This site sets charged and oily surfaces side by side. A helix presents glutamates next to a phenylalanine and small alanines, while a nearby strand and loops add backbone groups, more nonpolar surface and arginines. A binder has to cover the nonpolar parts without leaving buried charges unpaired. Every structure and binding effect described here is computed, and none has been measured.

The target is a response regulator receiver domain-containing protein from Pseudomonadota: MTAAPKRLEGRTVLVVEDNAEIAFELASILEEAGAAVVGPVASVQSAYDQMGDRAIETALLDVTLRNNETAFPLADALAAQRIPFVFISGQSSALMPPRYRDRAFLNKPYKSEEVIEVVLASLQAGTSPD

The starting binder is a nanobody, numbered sequentially along its chain: EVQLVESGGGLVQAGGSLRLSCAASGRTDSIFYIGWFRQAPGKERTFVARINWLRGSTYYADSVKGRFTISRDNAKNTVYLQMNSLKPEDTAIYYCAALSRDNIDFGYSYWGQGTQVTVSS

Here is the predicted structure of the unmutated complex.
């Protein structure tokens, strides 16, 4: 059997999500699609630690993390490095800071295909939408 | 809740091979990743490789890609690290570790006691 490469084959994706069930489900979805997952991690600091050891090509960032932390400082750092990312939210994108109100996001609840599609879109655009 | 026991370490000449084993017991249904780490004398512990417990996907540190292979035997709850083309810089205590699905910090919370690998020139 000659199979096409998996849709995310060879791509490196950071996952930042403090809900363990969601984080590990995302990691499994991405890995089954061929991606190398950095993390998953539950905090901005753990994300920085993981990124120090390797390059990432895109990221899935939950907007709210535990201990009153948000993913916005990490998003700012990724934007400064021109690394694309997609926010994951259970709330409307209108509640985002103005600088991120037009960014692509993945609404909860989502299906596995939606995860793959949003990651592919982020990679093919080369940057998050302006 | 998860117990891990490493075996298979020893002394080997440069260019040789070893196969390490990591036997898991206890709440193995909670395991998401099994990873191998190593610690050389006077150095910090560093990542070597990991495998997704249920799905089998693997990830390797750059320093071992192409030389080491991580695999699993689900029937035996055992993960293996096949180490080929060994170099003196691979000398270290090798630890296996488990990352549990229910660990709120997503860290490797369960560790074996380690097995010594010594590569002579």
């Amino acid at each position: 059997m000659t199979a096409a490469p998996k849709r995310l084959e060879g791509r490196t994706v950071l996952v930042v999500e403090d809900n363990a069930e969601i984080a590990f489900e995302l990691a499994s979805i991405l890995e089954e699609a061929g991606a190398a997952v950095v993390g998953p991690v539950a905090s901005v600091q753990s994300a920085y630690d993981q990124m120090g050891d390797r390059a990432i090509e895109t990221a899935l960032l939950d907007v709210t993390l535990r201990n009153n932390e948000t993913a916005f400082p990490l998003a700012d750092a990724l934007a400064a490095q021109r690394i694309p990312f997609v926010f994951i939210s259970g709330q409307s994108s209108a509640l985002m800071p103005p600088r991120y109100r037009d960014r692509a996001f993945l609404n909860k609840p989502y299906k596995s295909e939606e995860v793959i599609e949003v990651v592919l879109a982020s990679l093919q655009a080369g940057t998050s939408p302006d | 809740e998860v117990q891990l026991v490493e075996s298979g370490g020893g002394l080997v000449q440069a260019g040789g091979s070893l196969r390490l084993s990591c036997a898991a017991s206890g709440r193995t249904d909670s395991i998401f990743y099994i990873g191998w780490f190593r610690q050389a004398p006077g150095k910090e512990r560093t990542f070597v490789a990991r495998i997704n417990w249920l799905r089998g996907s693997t990830y390797y540190a750059d320093s071992v890609k192409g030389r080491f292979t991580i695999s699993r035997d689900n029937a035996k709850n055992t993960v293996y690290l096949q180490m080929n083309s060994l170099k003196p810089e691979d000398t270290a205590i090798y630890y296996c570790a488990a990352l549990s699905r229910d660990n709120i910090d997503f860290g490797y919370s369960y560790w074996g006691q380690g097995t010594q690998v010594t590569v002579s020139s």

At the outset, the nanobody's Tyr33, Arg50, Asn52 and Ser57 converge on target Glu31, and its Arg55 pairs with Glu32. Its Phe32, Leu99 and Phe106 lie against target Phe24, while Ile104 and Asp105 engage Arg66. This design is the current lead until a variant betters it.

The first variant, with p.Arg50Lys, p.Arg55Ser and p.Ser57Asp in CDR2, is predicted to destabilize the complex. Binder Arg50 normally forms a salt bridge with target Glu31 and hydrogen-bonds to the Val37 and Gly39 backbone, a network lysine may be unable to span. Ser55 also gives up the charge facing target Glu32, and Asp57 brings an acid toward Glu31. No reliable pose emerges, so these are inferences.

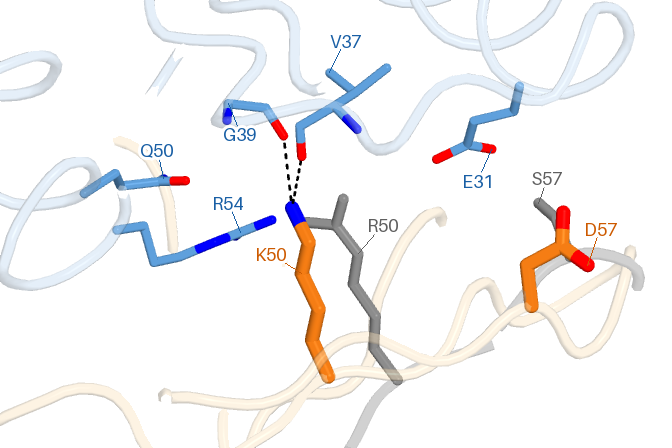
Close-up of p.Arg50Lys and p.Ser57Asp with target Glu31, Val37, Gly39, Gln50 and Arg54, showing old side chains in gray, new ones in orange and target residues in blue. Each close-up shows one of several predicted models, with close polar atoms joined by dashes; the description keeps to bonds found in a majority of the models.

Combining p.Arg50Phe, p.Asn52Arg and p.Leu99Asp gives a predicted loss. The binding mode is unresolved, but phenylalanine cannot supply binder Arg50's polar bonds, and Asp99 puts a charge where leucine touched target Phe24. Offering target Glu31 an arginine from position 52 apparently does not compensate.

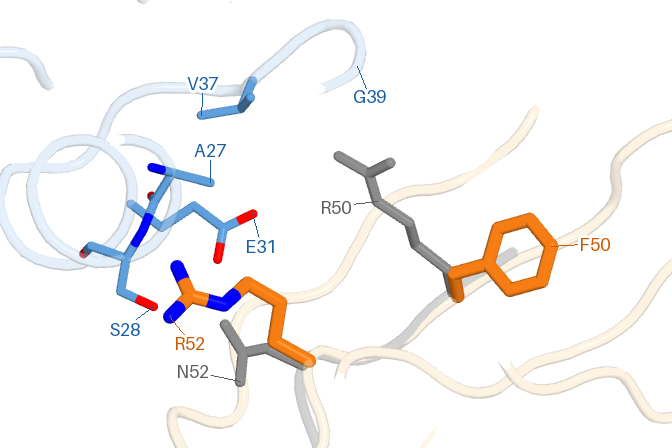
p.Arg50Phe and p.Asn52Arg overlaid on the lead's pose, with target Ala27, Ser28, Glu31, Val37 and Gly39.

With p.Arg55Asn, p.Tyr59Asp and p.Asp105Ile, the complex is predicted to be less stable. The swaps remove the charged partners of target Glu32 and Arg66, a plausible cost, whereas binder Tyr59 only grazed Ala36 and Arg54. The new side chains cannot be placed reliably.

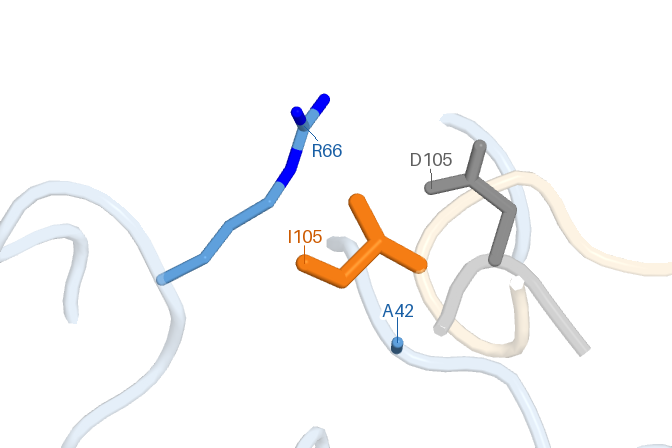
p.Asp105Ile beside target Ala42 and Arg66.

The pair p.Phe32Leu and p.Arg55Tyr is a predicted loss. In the binder's CDR1, leucine offers target Phe24 and Ala27 less surface than the ring did, and Tyr55 cannot form a salt bridge with Glu32. Either could matter, and the pose is uncertain.

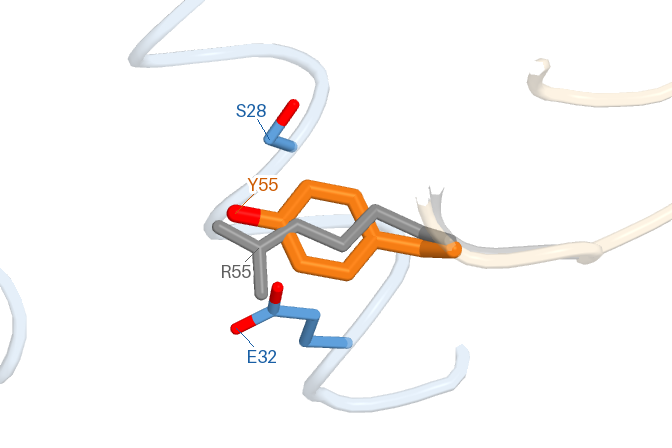
p.Arg55Tyr superimposed on the lead's pose, near target Ser28 and Glu32.

Together, p.Arg50Tyr, p.Ser57Asn and p.Ser100Arg are predicted to destabilize the complex. Asparagine might retain binder Ser57's hydrogen bond to target Glu31, and Ser100 only brushed Phe24. Suspicion therefore falls on losing Arg50's charge and backbone bonds, though no dependable structure confirms it.

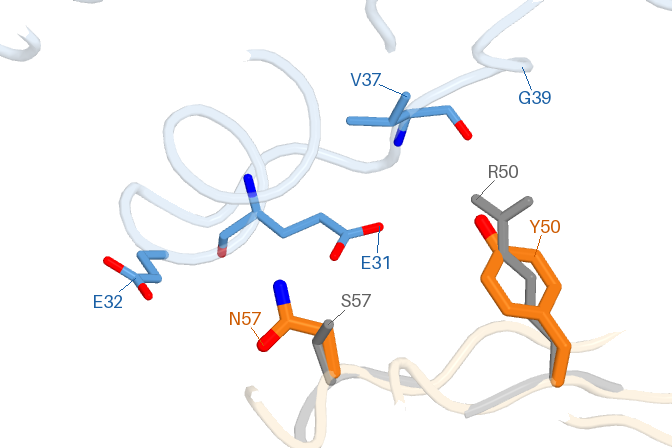
p.Arg50Tyr and p.Ser57Asn on the lead's pose, with target Glu31, Glu32, Val37 and Gly39.

In CDR3, p.Leu99His and p.Asp105Glu are predicted to stabilize the complex, and this variant becomes the current lead. Binder His99 keeps contact with target Phe24, reaches Pro40 and hydrogen-bonds to its backbone. The longer Glu105 preserves the salt bridge to target Arg66, packs against it and adds a backbone hydrogen bond with Ser46. The loop also rearranges, with binder Ile104 taking over part of the nonpolar patch from Phe106, so neither swap can claim the gain alone.

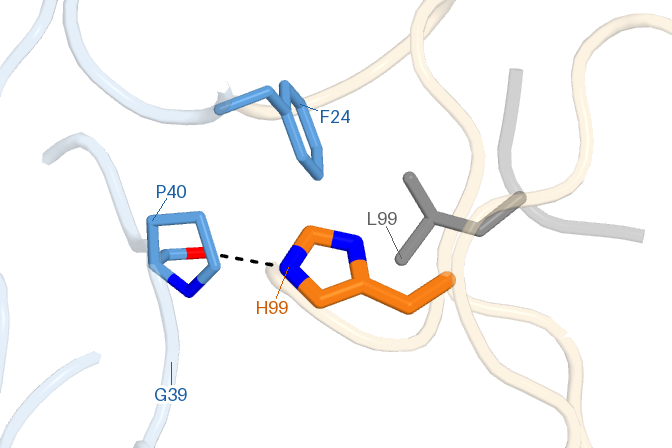
p.Leu99His with target Phe24, Gly39 and Pro40.

Introducing p.Arg50Trp with the reversion p.Glu105Asp brings a large predicted loss and no clear pose. Aspartate already paired with target Arg66 in the starting design. The likelier cause is tryptophan, bulky and uncharged where binder Arg50 held target Glu31 and the Val37 backbone.

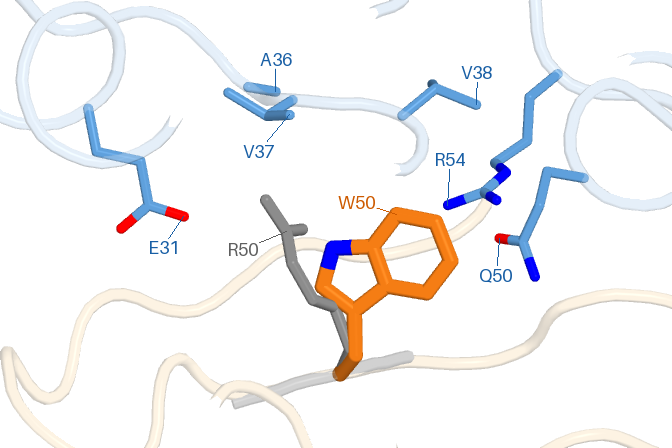
p.Arg50Trp overlaid on the lead's pose, among target Glu31, Ala36, Val37, Val38, Gln50 and Arg54.

The variant carrying p.Ser57Phe, p.Arg101Gln and p.Phe106Met yields a predicted gain and takes over as the current lead. Binder Phe57 trades a hydrogen bond to target Glu31 for packing on Glu31 and Glu32, while Arg55 stops packing on Glu32 but keeps its salt bridge. Gln101 touches target Phe24 as arginine did, and Met106 has no lasting contact where phenylalanine had only marginal ones. The ring at 57 may help by covering the glutamates' nonpolar stems, although it is not tested alone.

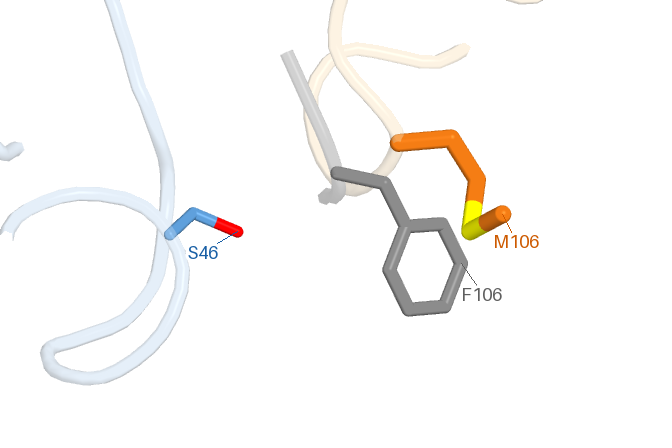
p.Phe106Met near target Ser46.

Next, p.Phe57Trp, p.Tyr59Arg and p.Ile104Val are predicted to destabilize the complex sharply, leaving its arrangement undetermined. Tryptophan may crowd the target's glutamates, and Arg59 brings a like charge toward target Arg54, on which tyrosine now packs. Valine shortens the binder side chain covering target Ala20, Phe24, Pro40 and Val41.

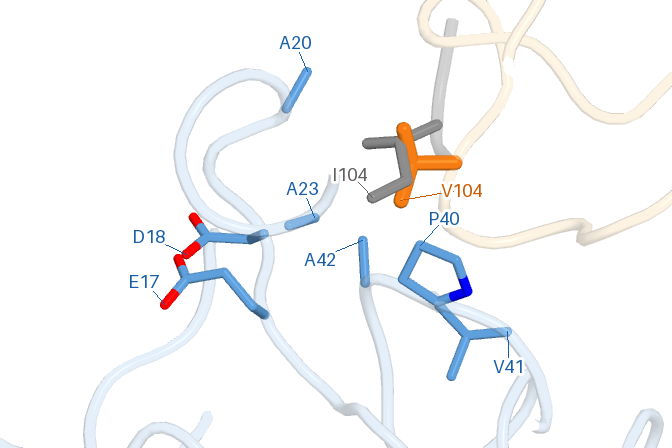
p.Ile104Val with target Glu17, Asp18, Ala20, Ala23, Pro40, Val41 and Ala42.

A large predicted loss follows p.Asn52Tyr, p.Phe57Tyr and p.Gln101Ala. Binder Asn52 hydrogen-bonds to target Glu31, and a tyrosine there may not fit beside the ring at 57, itself now enlarged by a hydroxyl. Ala101 has little to offer target Phe24. Without a trustworthy pose, these effects cannot be separated.

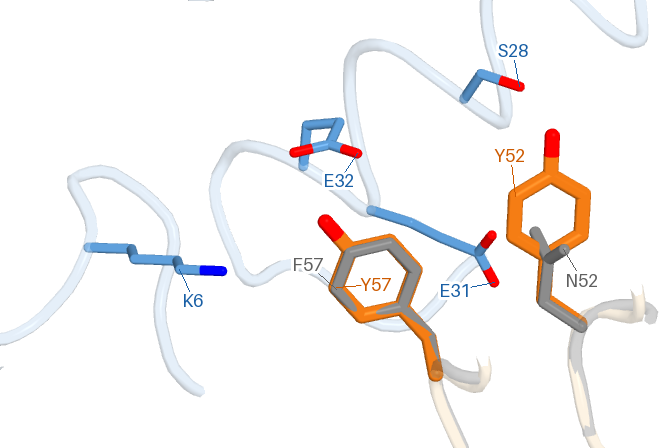
p.Phe57Tyr and p.Asn52Tyr laid onto the lead's pose, with target Lys6, Ser28, Glu31 and Glu32.

The set p.Phe32Ile, p.Asn52Asp and p.Glu105Arg is predicted to destabilize the complex severely. No firm pose is found, but repulsion is plausible: binder Asp52 would face target Glu31, and Arg105 would face Arg66, its position's former salt-bridge partner. Ile32 also removes the ring resting on target Phe24 and Ala27.

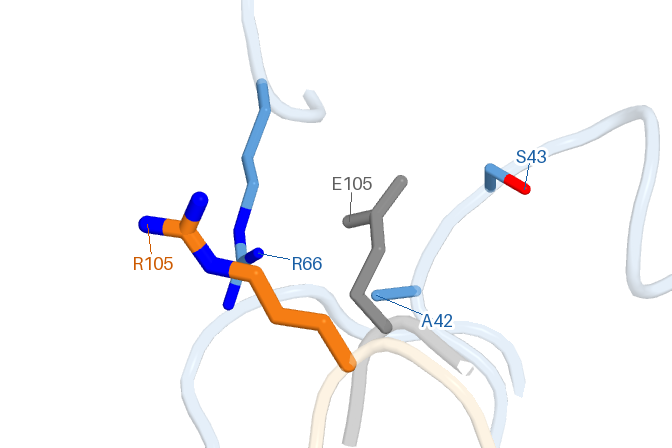
p.Glu105Arg placed on the lead's pose, beside target Ala42, Ser43 and Arg66.

For p.Arg55His with p.Gln101Phe, the predicted loss is large. Histidine is shorter than arginine and mostly neutral, so it probably cannot sustain the salt bridge to target Glu32. Binder Phe101 might seem a good match for target Phe24, but the model gives no settled pose in which to judge it.

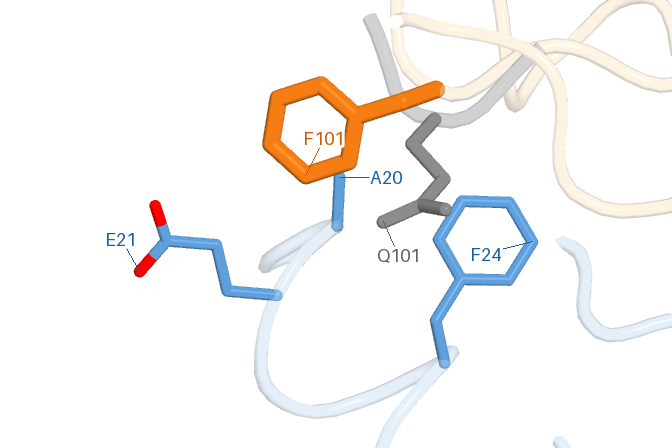
p.Gln101Phe with target Ala20, Glu21 and Phe24.

Swapping in p.Phe57His and p.Ile104Lys is predicted to destabilize the complex greatly. Lysine would carry a charge into the target patch around Phe24 and Pro40 that isoleucine covers, and histidine is a smaller, more polar cover for Glu31 and Glu32. Both explanations rest on the old contacts, since the new ones are unresolved.

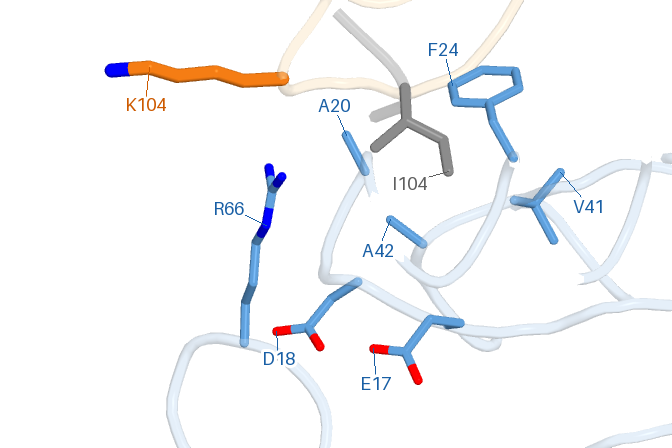
p.Ile104Lys overlaid on the lead's pose, among target Glu17, Asp18, Ala20, Phe24, Val41, Ala42 and Arg66.

Two reversions, p.His99Leu and p.Gln101Arg, together with p.Gly107Gln, produce a predicted gain and become the current lead. Binder Leu99 touches target Phe24 but not Pro40, Arg101 only skims Phe24, and Gln107, like glycine, makes no persistent contact. The explanation may lie in neighbouring residues. Binder Met106 now fills the patch from target Asp18 to Ala42, Ile104 leaves Phe24, Pro40 and Val41 to hydrogen-bond to Arg66 through its backbone, and Arg50 regains the Gly39 backbone. Which swap drives this shift is unknown.

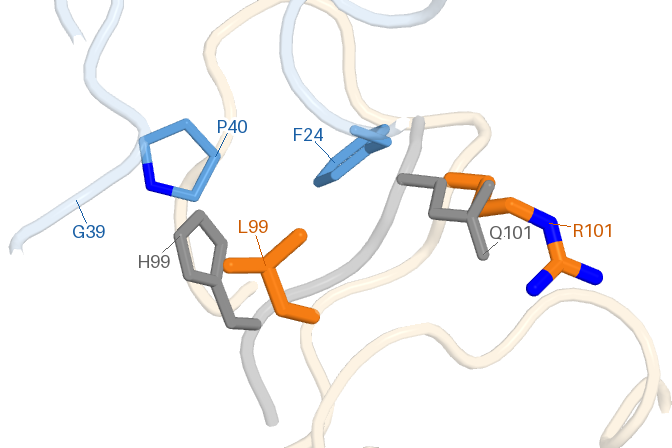
p.His99Leu and p.Gln101Arg with target Phe24, Gly39 and Pro40.

The conservative pair p.Tyr33Phe and p.Met106Leu gives a large predicted loss, with no convincing pose. Phe33 lacks the hydroxyl that bonded to target Glu31. Branched leucine may also fit the patch around target Ala23, Phe24 and Pro40 less well than methionine, though either swap could be responsible.

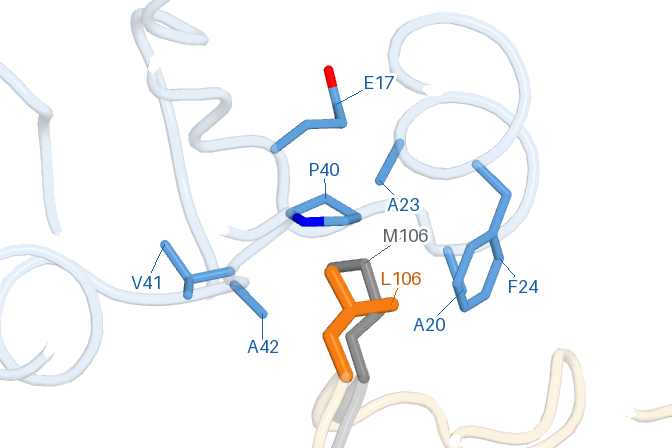
p.Met106Leu with target Glu17, Ala20, Ala23, Phe24, Pro40, Val41 and Ala42.

With p.Tyr59Gln and p.Leu99Met, predicted stability is essentially unchanged, and the current lead stays. Binder Met99 packs on target Phe24 as leucine did. Gln59 exchanges packing on target Arg54 for hydrogen bonds to Arg54, Glu31 and the Val37 backbone, and lies against Ala36 and Val37. Binder Arg50, however, loses its salt bridge to Glu31, which may cancel the benefit.

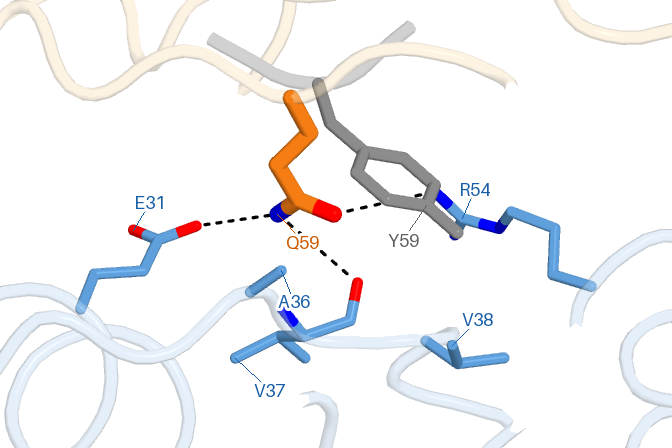
p.Tyr59Gln with target Glu31, Ala36, Val37, Val38 and Arg54.

The variant with p.Phe57Leu, p.Tyr59Leu and p.Leu99Phe is predicted to destabilize the complex heavily. The leucines replace flat rings lying on target Glu31, Glu32, Ala36 and Arg54, and Leu59 offers none of glutamine's hydrogen bonds in return. Phe99 may be too bulky beside target Phe24. With the pose undefined, these remain conjectures.

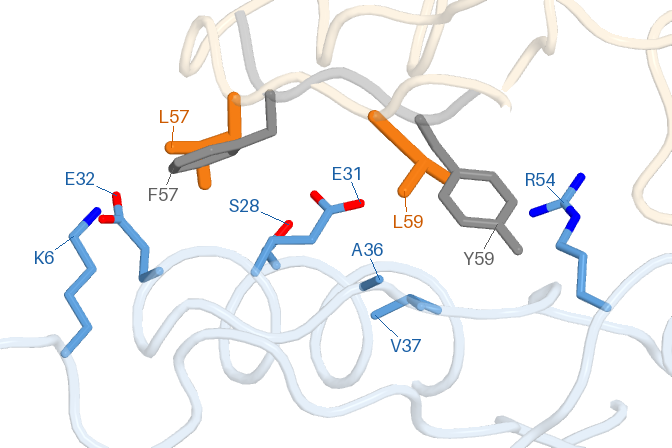
p.Tyr59Leu and p.Phe57Leu with target Lys6, Ser28, Glu31, Glu32, Ala36, Val37 and Arg54.

Combining p.Tyr33His, p.Asn52Tyr and p.Ile104Gln results in a large predicted loss and no credible pose. The first two disturb binder residues that hydrogen-bond to target Glu31. Position 104 meets target Arg66 through its backbone, so that contact does not explain any cost of glutamine.

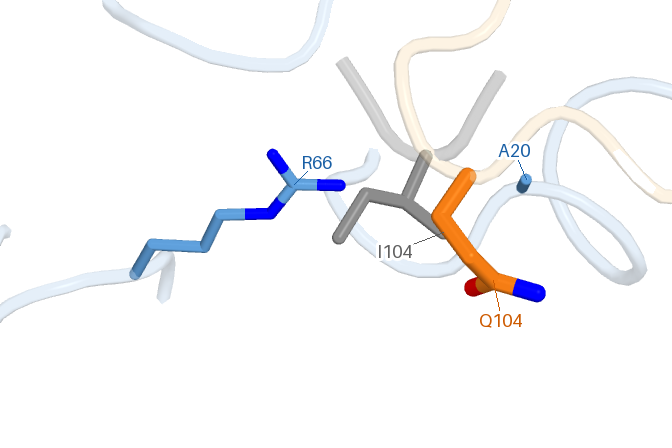
p.Ile104Gln beside target Ala20 and Arg66.

The best design overall carries p.Ser57Phe, p.Asp105Glu, p.Phe106Met and p.Gly107Gln. It represents a large predicted gain over the start, with an interface modelled at moderate confidence: EVQLVESGGGLVQAGGSLRLSCAASGRTDSIFYIGWFRQAPGKERTFVARINWLRGFTYYADSVKGRFTISRDNAKNTVYLQMNSLKPEDTAIYYCAALSRDNIEMQYSYWGQGTQVTVSS

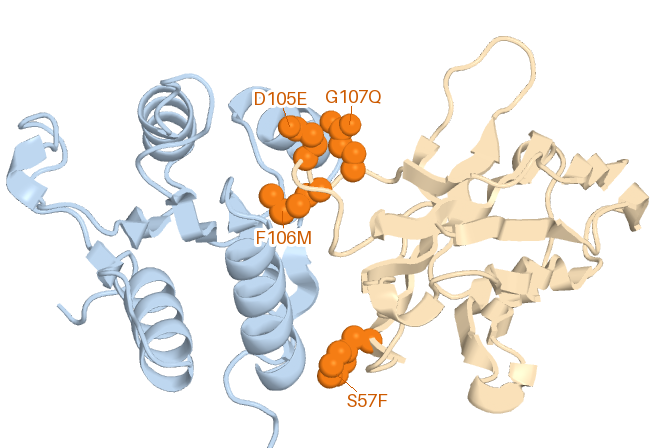
The whole final complex, with the target pale blue, the binder pale orange and side chains that differ from the start as orange spheres.

The predictions favor a binder that surrounds target Glu31 with Arg50, Tyr33 and Asn52, with the arginine also reaching the Val37 and Gly39 backbone. They favor Arg55 opposite target Glu32, Phe57 across both glutamates, and an acid at 105 opposite target Arg66, glutamate in the best design. For the nonpolar patch around target Phe24, they favor Phe32 and Met106, with Ile104 alongside and leucine or methionine at 99. Position 59 accommodates tyrosine or glutamine, and Gln107 is retained without an evident contact.

The predictions argue against removing those arginines or the Tyr33 hydroxyl, placing acids beside the target's glutamates or bases beside its arginines, and putting charges into the nonpolar patch. Every variant that replaces Phe57 also fares worse, even with another ring. Because swaps are always tested in groups, these preferences are firmer for the combinations than for any single residue.